# A helical minibinder against a DinB-like domain

Target, a DinB-like domain-containing protein from unclassified Chloroflexota: MNEVLGHLIESEKRGFFGRITRTIEQDRPIEEPWDQIAVARERRDCERMVMSLFMEWMGLRRRSLELVRSLTPGQLERACVHGKVGELRVKGLLHEWVHHDRNHTRQLLANVQARVWPHMANSQKFVGE

Starting minibinder, 71 residues: MTTEEEAKRIIREAALQSELFLEFMGKLIAPLVDLSAAPPDEGPITPDEFEELKREYDRLEDRVRRRLASQ

This is the structural model for those sequences.
Amino acid sequence: MNEVLGHLIESEKRGFFGRITRTIEQDRPIEEPWDQIAVARERRDCERMVMSLFMEWMGLRRRSLELVRSLTPGQLERACVHGKVGELRVKGLLHEWVHHDRNHTRQLLANVQARVWPHMANSQKFVGE
Amino acid sequence: MTTEEEAKRIIREAALQSELFLEFMGKLIAPLVDLSAAPPDEGPITPDEFEELKREYDRLEDRVRRRLASQ
Repeated sequence: MNEVLGHLIESEKRGFFGRITRTIEQDRPIEEPWDQIAVARERRDCERMVMSLFMEWMGLRRRSLELVRSLTPGQLERACVHGKVGELRVKGLLHEWVHHDRNHTRQLLANVQARVWPHMANSQKFVGE
Repeated sequence: MTTEEEAKRIIREAALQSELFLEFMGKLIAPLVDLSAAPPDEGPITPDEFEELKREYDRLEDRVRRRLASQ
């Protein structure tokens, strides 16, 4: 649980809020991938209270929602250049953000299921089709 | 070229889906981890409670779907 929350926090900061902000403020900024494994080690999330991680993430998500609601048509057309993916427009980043959330919904439900009594197996089809 | 009407739809969908995940995390997941004082060989919830969690998520998702479909 703690490591998933730490990833969500850093993804919100670096891969979503930060990337959108830079992309609306700069002309075609270069966006490099970040080392998720190295960042996770530096955070040491297993040493933190899980509810502190939840509260941090929820605050970040509320801030991201404010940013998204403020976007204009022109800003949605702005793009960055990502080292792995190439050109990404802000409207594409929003679509990727929603997709990222749905993937983590499945992951979080699997983590909860793994903590149910041992006779339940993890489900690869955990979230509905 | 993104029109103003198209932009509103894109933003509305992203915001509603993001709120779904925020509500899922704050209302359904956070209470379970807050109660995680269970013994090492027991989970925090029963299989029936887990199935109810899934049904509660489905209700949230259905609400978002209906809001996206409304004018």

The site was a long, mostly helical surface. The binder's first helix ran from target P73 and L76, past V98 and W57, to F54. Its connecting loop met target R115, and its second helix returned over target V116, V112 and L109 toward R102.

Binding was never measured, and all structures and outcomes here are computed predictions. Each trial made several swaps in the template, the best design up to that point.

## The two helices and their footing

In trial 1, the L32->G/F50->M variant was predicted to perform worse than the template. Glycine, with no side chain and little preference for helices, gave up the leucine's contact with target V112. On the second helix, methionine kept the phenylalanine's partners, target V112 and Q113, and added L109, so the more visible loss lay at binder position 32.

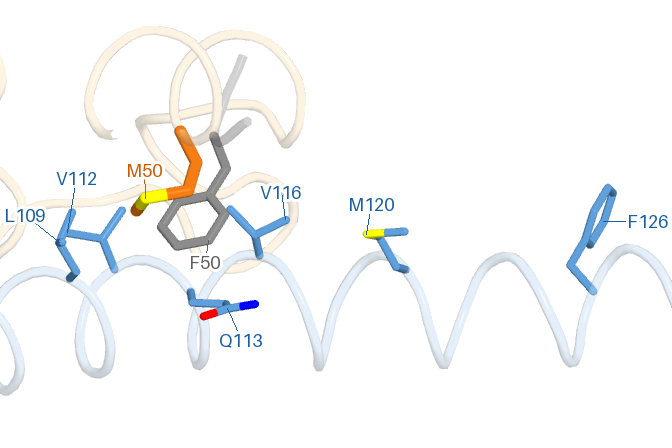
F50->M beside target L109, V112 and Q113, with the old side chain gray, the new one orange and target residues blue. Dashes in these pictures mark polar contacts in a single prediction; only those that persist from model to model count as bonds in the text.

In trial 2, the modelled effect of Q17->A/L22->Y/G43->F/F50->V on binding was detrimental. Alanine still met target V98, tyrosine added a hydrogen bond to target R62, and the loop's new phenylalanine reached target V112 and R115. The short valine, however, only grazed target V112 and Q113, a loss that may have outweighed those gains.

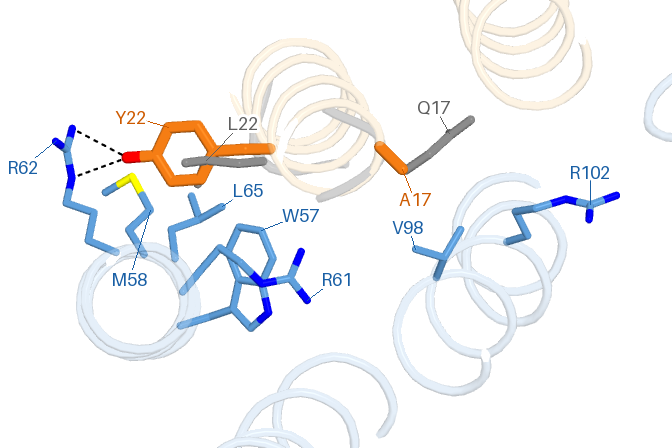
L22->Y and Q17->A near target W57, M58, R62 and V98.

Trial 3 put E4->S/I29->A/A30->V/K54->D on the binder, and predicted binding went down. Binder A29 still lay against target F54, but V30 lost that contact, while the serine and aspartate were peripheral. Nearby, binder S18 lost its hydrogen bond to target R61, suggesting a less well seated first helix.

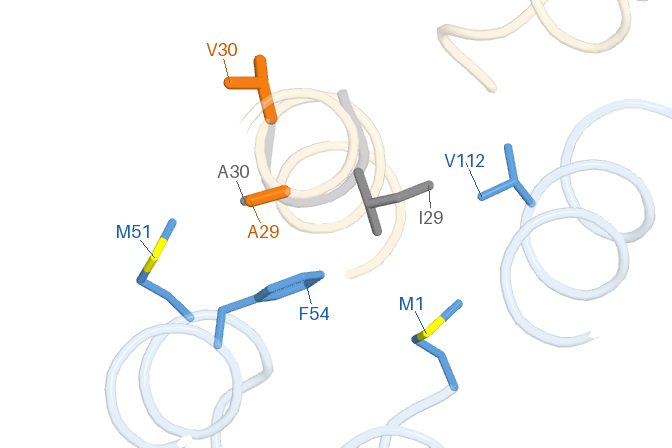
I29->A and A30->V near target M51 and F54.

Introduced in trial 4, A15->I/Q17->L was a predicted improvement for binding. Alanine had scarcely reached target L65 and R69, whereas isoleucine rested against both and against V68. Leucine met target V98 as glutamine had, but offered it hydrocarbon in place of a polar amide. Either first-helix swap could have buried more nonpolar surface, and both entered the template.

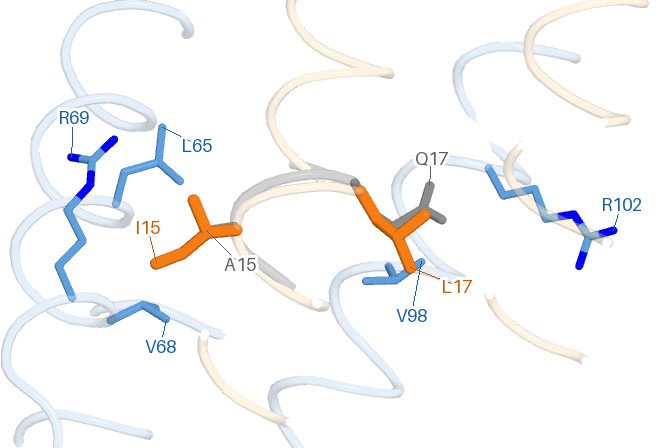
A15->I and Q17->L with target L65, V68, R69 and V98.

Trial 5 assessed L17->Q/K54->E, whose computed binding was far weaker than the template's. The restored glutamine still touched target V98, and glutamate settled against target L109, which lysine had only brushed. Both placed polar groups by nonpolar residues. This fitted a preference for leucine at binder position 17, although the charge reversal could also have been costly.

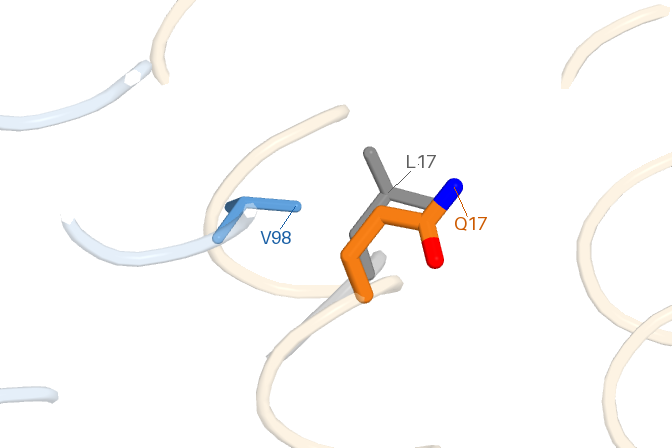
L17->Q beside target V98.

In trial 6, F24->L/F50->Y/L53->Y/L68->F performed far worse than the template in the prediction. Binder position 24 let go of target T105, and neither tyrosine kept its predecessor's contact with target L109. The new phenylalanine gained target V98 and R102, apparently too little to offset the looser packing on both helices.

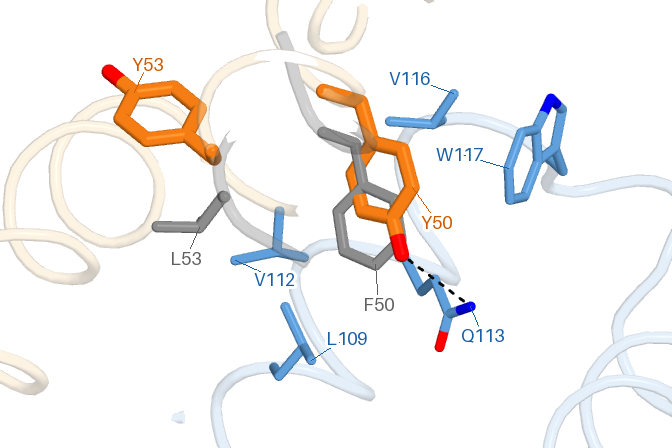
F50->Y and L53->Y near target L109, V112 and Q113.

## Nonpolar patches along the first helix

In trial 7, the predicted effect of I11->N/A14->D was severely detrimental. Isoleucine had nestled among target V68, L71 and L76, and alanine against target L94. The variant could not be placed reliably, so its contacts were unknown. Burying an amide and a charge there would probably have stripped them of water without supplying polar partners.

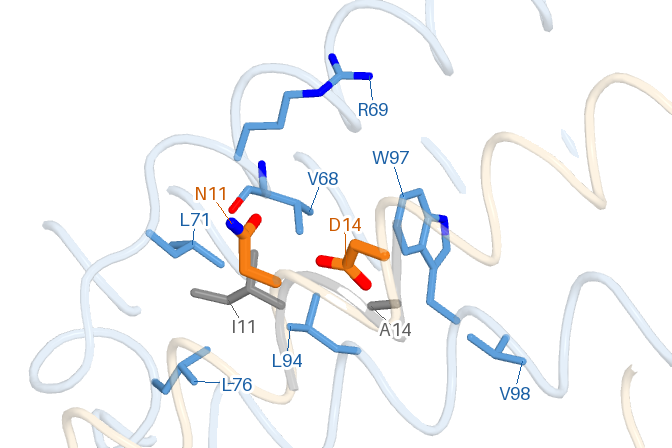
A14->D and I11->N, laid onto the template's pose, near target V68, L71, L76 and L94.

With A7->L/F21->M/F50->H/K54->R on the binder in trial 8, modelled binding fell sharply. Leucine extended from target P73 to L76 and E77, and arginine reached target L109. Methionine lost target R102, while histidine gave up target V116 and hydrogen-bonded to the backbone of L109 and Q113. Those bonds may have been poor compensation for a nonpolar ring.

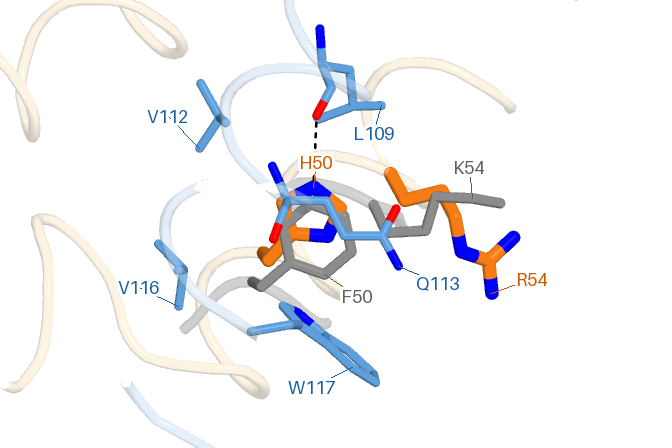
F50->H and K54->R near target L109, V112 and Q113.

Introduced in trial 9, L22->F/F50->D was a large setback for predicted binding, and no dependable arrangement of the complex emerged. Leucine had fitted against target W57 and R61, where a ring may have been too bulky. Aspartate put a charge where phenylalanine had covered target L109, V112 and V116, a likely mismatch.

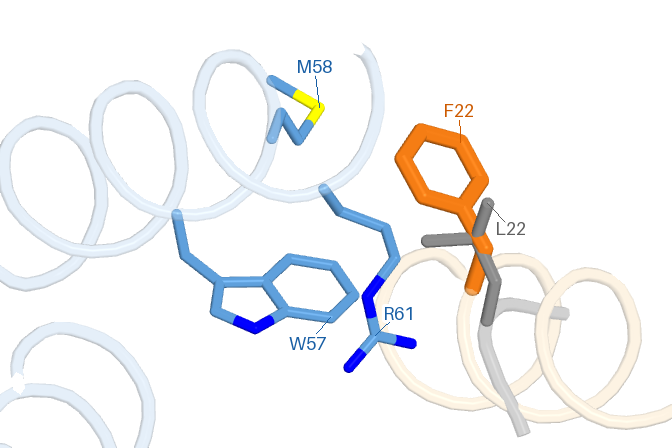
L22->F with target W57, M58 and R61.

## The target helix from V98 to Q113

Trial 10 examined L17->F/L68->Q, and its expected binding was weaker than the template's. Phenylalanine met target V98 just as leucine had, finding no new partner for its bulk. Glutamine, near the binder's end, turned a glancing contact with target R102 into a hydrogen bond. The contacts did not explain the decline.

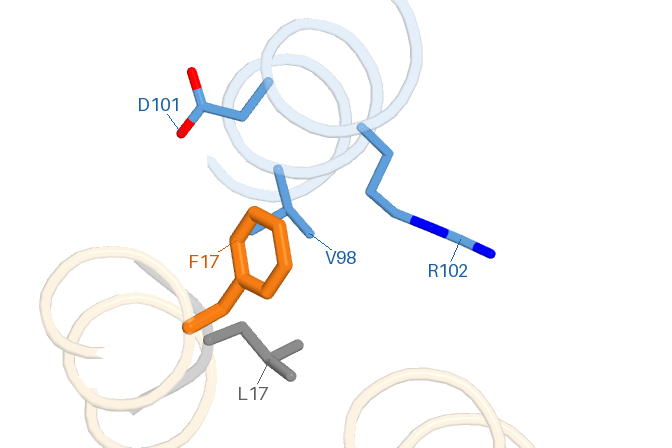
L17->F near target V98, D101 and R102.

In trial 11, the T2->I/F21->V/E51->L/L60->Y variant was predicted to perform better than the template. Where threonine had lacked a stable partner, isoleucine lay against target P73, L76 and E77, with a backbone hydrogen bond to E77. Valine kept target D101 but released R102 and T105, and the new tyrosine reached T105 from a previously idle second-helix position. The smaller and larger side chains may thus have complemented each other. Binder position 51 stayed off the interface. All four swaps were carried forward, their separate contributions unresolved.

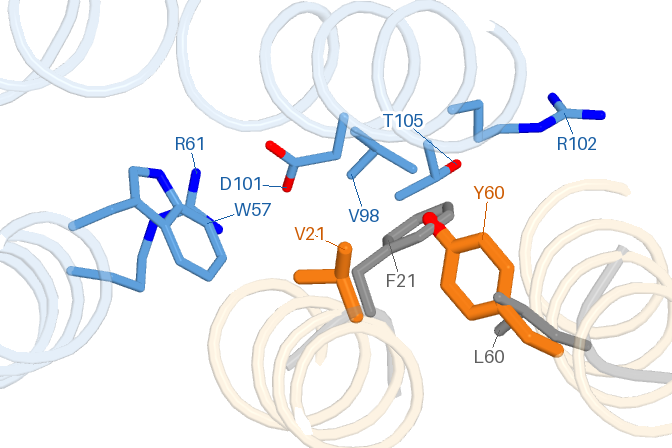
F21->V and L60->Y near target D101, R102 and T105.

In trial 12, the computed effect of V21->P/G43->D/F50->W/Y57->V was strongly detrimental. Tryptophan traded target V116 for V112 and W117, valine lost target R106, and aspartate remained marginal. Proline added target W57, but it lacks the backbone hydrogen that a helix needs and may have distorted the first helix.

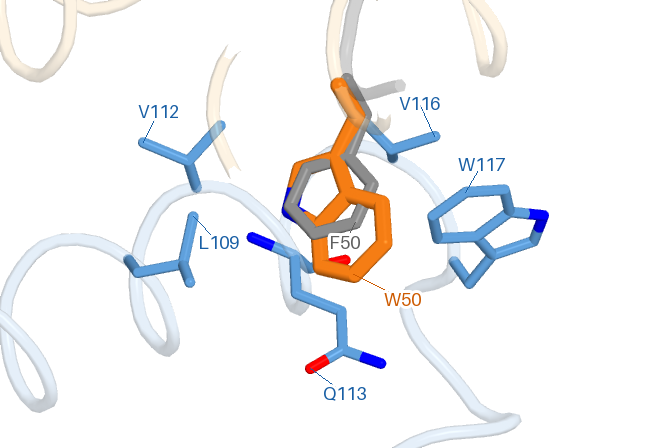
F50->W among target L109, V112, Q113, V116 and W117.

Trial 13 placed E42->D/Y57->W on the binder, and predicted binding dropped. Tryptophan kept the tyrosine's partners, target T105, R106 and L109, and added a hydrogen bond to T105. With aspartate, however, the loop lost a backbone hydrogen bond to target R115. Binder L28 and L32 also left target F54, and either loss could have mattered.

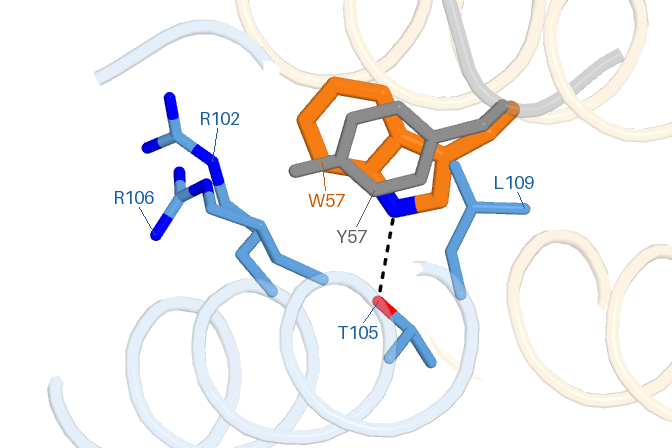
Y57->W beside target T105, R106 and L109.

## Around target F54 and W57

Introduced in trial 14, M25->L/G43->Y/P44->E/F50->T was a setback for modelled binding. Leucine retained target F54, W57 and L108 but lost T105. In the loop, tyrosine leaned on target R115, and glutamate exchanged that partner for a hydrogen bond to H119. Threonine merely skimmed target Q113 and V116, plausibly leaving the phenylalanine's patch poorly covered.

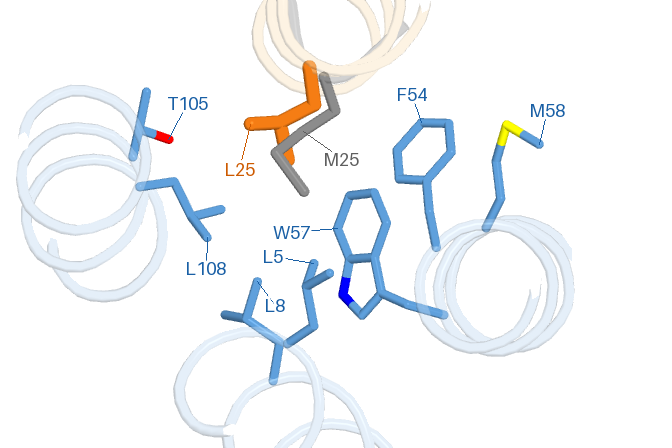
M25->L among target F54, W57, T105 and L108.

Trial 15 assessed S18->Q/P39->W, whose predicted binding was weaker than the template's. Glutamine spread across target R61, L65 and W97 but lacked the serine's hydrogen bond to R61. Tryptophan lost the loop proline's backbone hydrogen bond to target R115. Added bulk apparently did not replace these well-placed polar links.

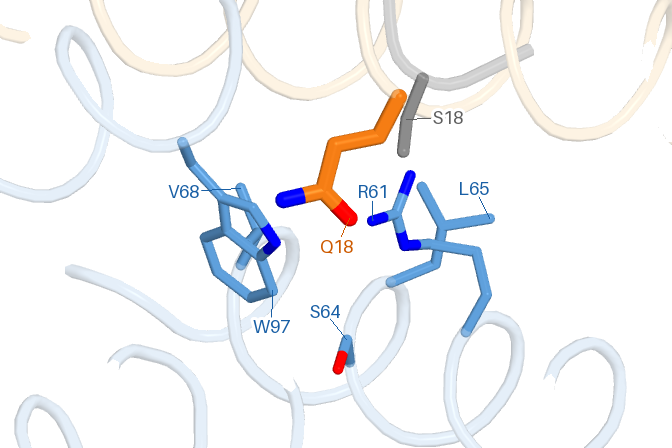
S18->Q near target R61, L65 and W97.

In trial 16, L32->H/D34->K performed better than the template in the prediction. Late in the first helix, histidine kept target M1, F54 and L108, exchanged V112 for N111, and hydrogen-bonded to the L108 backbone. A ring able both to pack and to bond seemed suited to this partly polar spot. Binder I45 also gained a backbone-to-backbone bond with target R115. Binder position 34 had no lasting contact before or after, though its charge reversal may have contributed. Both swaps joined the template.

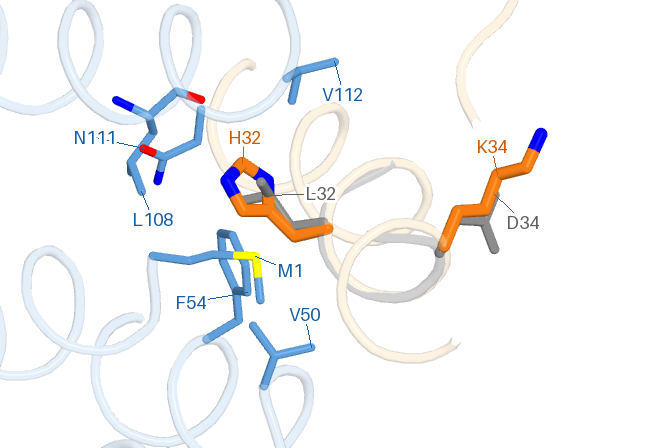
L32->H and D34->K with target M1, F54, L108 and N111.

In trial 17, the expected effect of L22->M/S36->T on binding was detrimental. Methionine kept the leucine's partners, target W57, M58 and R61, while threonine lost the serine's contact with target V50. That loss, or the cost of ordering a more flexible methionine, may have been responsible.

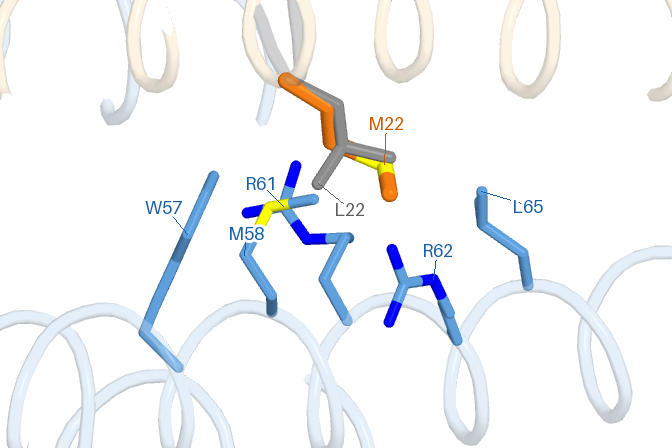
L22->M beside target W57, M58 and R61.

## The turn between the binder's helices

With P31->G/P47->S on the binder in trial 18, computed binding went down. Glycine lost the contact with target V112. At the start of the second helix, serine hydrogen-bonded to the backbone of target H119 but surrendered V116, W117 and P118. The prolines had probably supplied both nonpolar surface and rigidity.

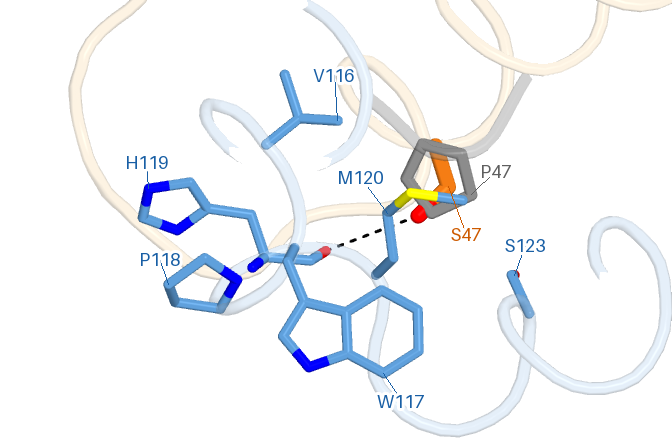
P47->S near target V116, W117, P118 and H119.

## What the surface favored

The best design was the template from trial 16, predicted to bind far better than the start. It carried T2->I/A15->I/Q17->L/F21->V/L32->H/D34->K/E51->L/L60->Y.

Final sequence: MITEEEAKRIIREAILLSELVLEFMGKLIAPHVKLSAAPPDEGPITPDEFLELKREYDRYEDRVRRRLASQ

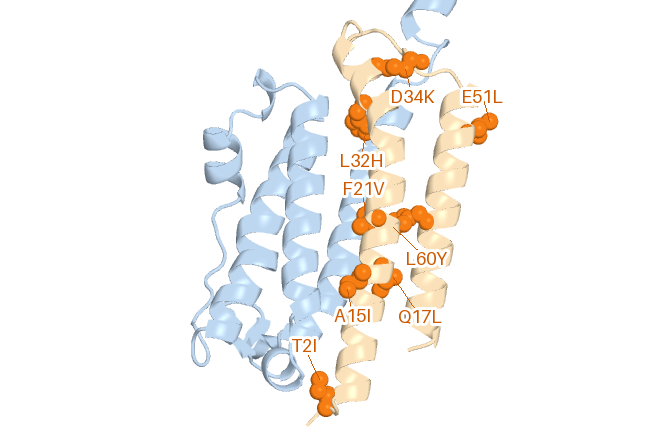
The final complex, with the target pale blue, the binder pale orange and side chains that differ from the start as orange spheres.

Because swaps always came in groups, preferences at single positions remained inferences. The predictions favored an aliphatic stripe of binder I2, I11, A14, I15 and L17 against the target surface around L76, L94, R69 and V98, continued by binder L22, M25 and I29 around target W57 and F54. They also favored a compact valine at binder position 21 together with tyrosine at 60. On the second helix, binder F50, L53 and Y57 covered the patch around target L109, and every variant that replaced F50 fared worse, even with another aromatic ring.

The favored polar contacts joined the small binder S18 to target R61, binder H32 to the backbone of target L108, and the binder's loop backbone to target R115. The predictions argued against polar or charged residues on the nonpolar patches, proline at binder position 21, glycine late in the first helix, and extra bulk or new hydrogen bonds gained at the expense of the packing around target F54, L109 and V116.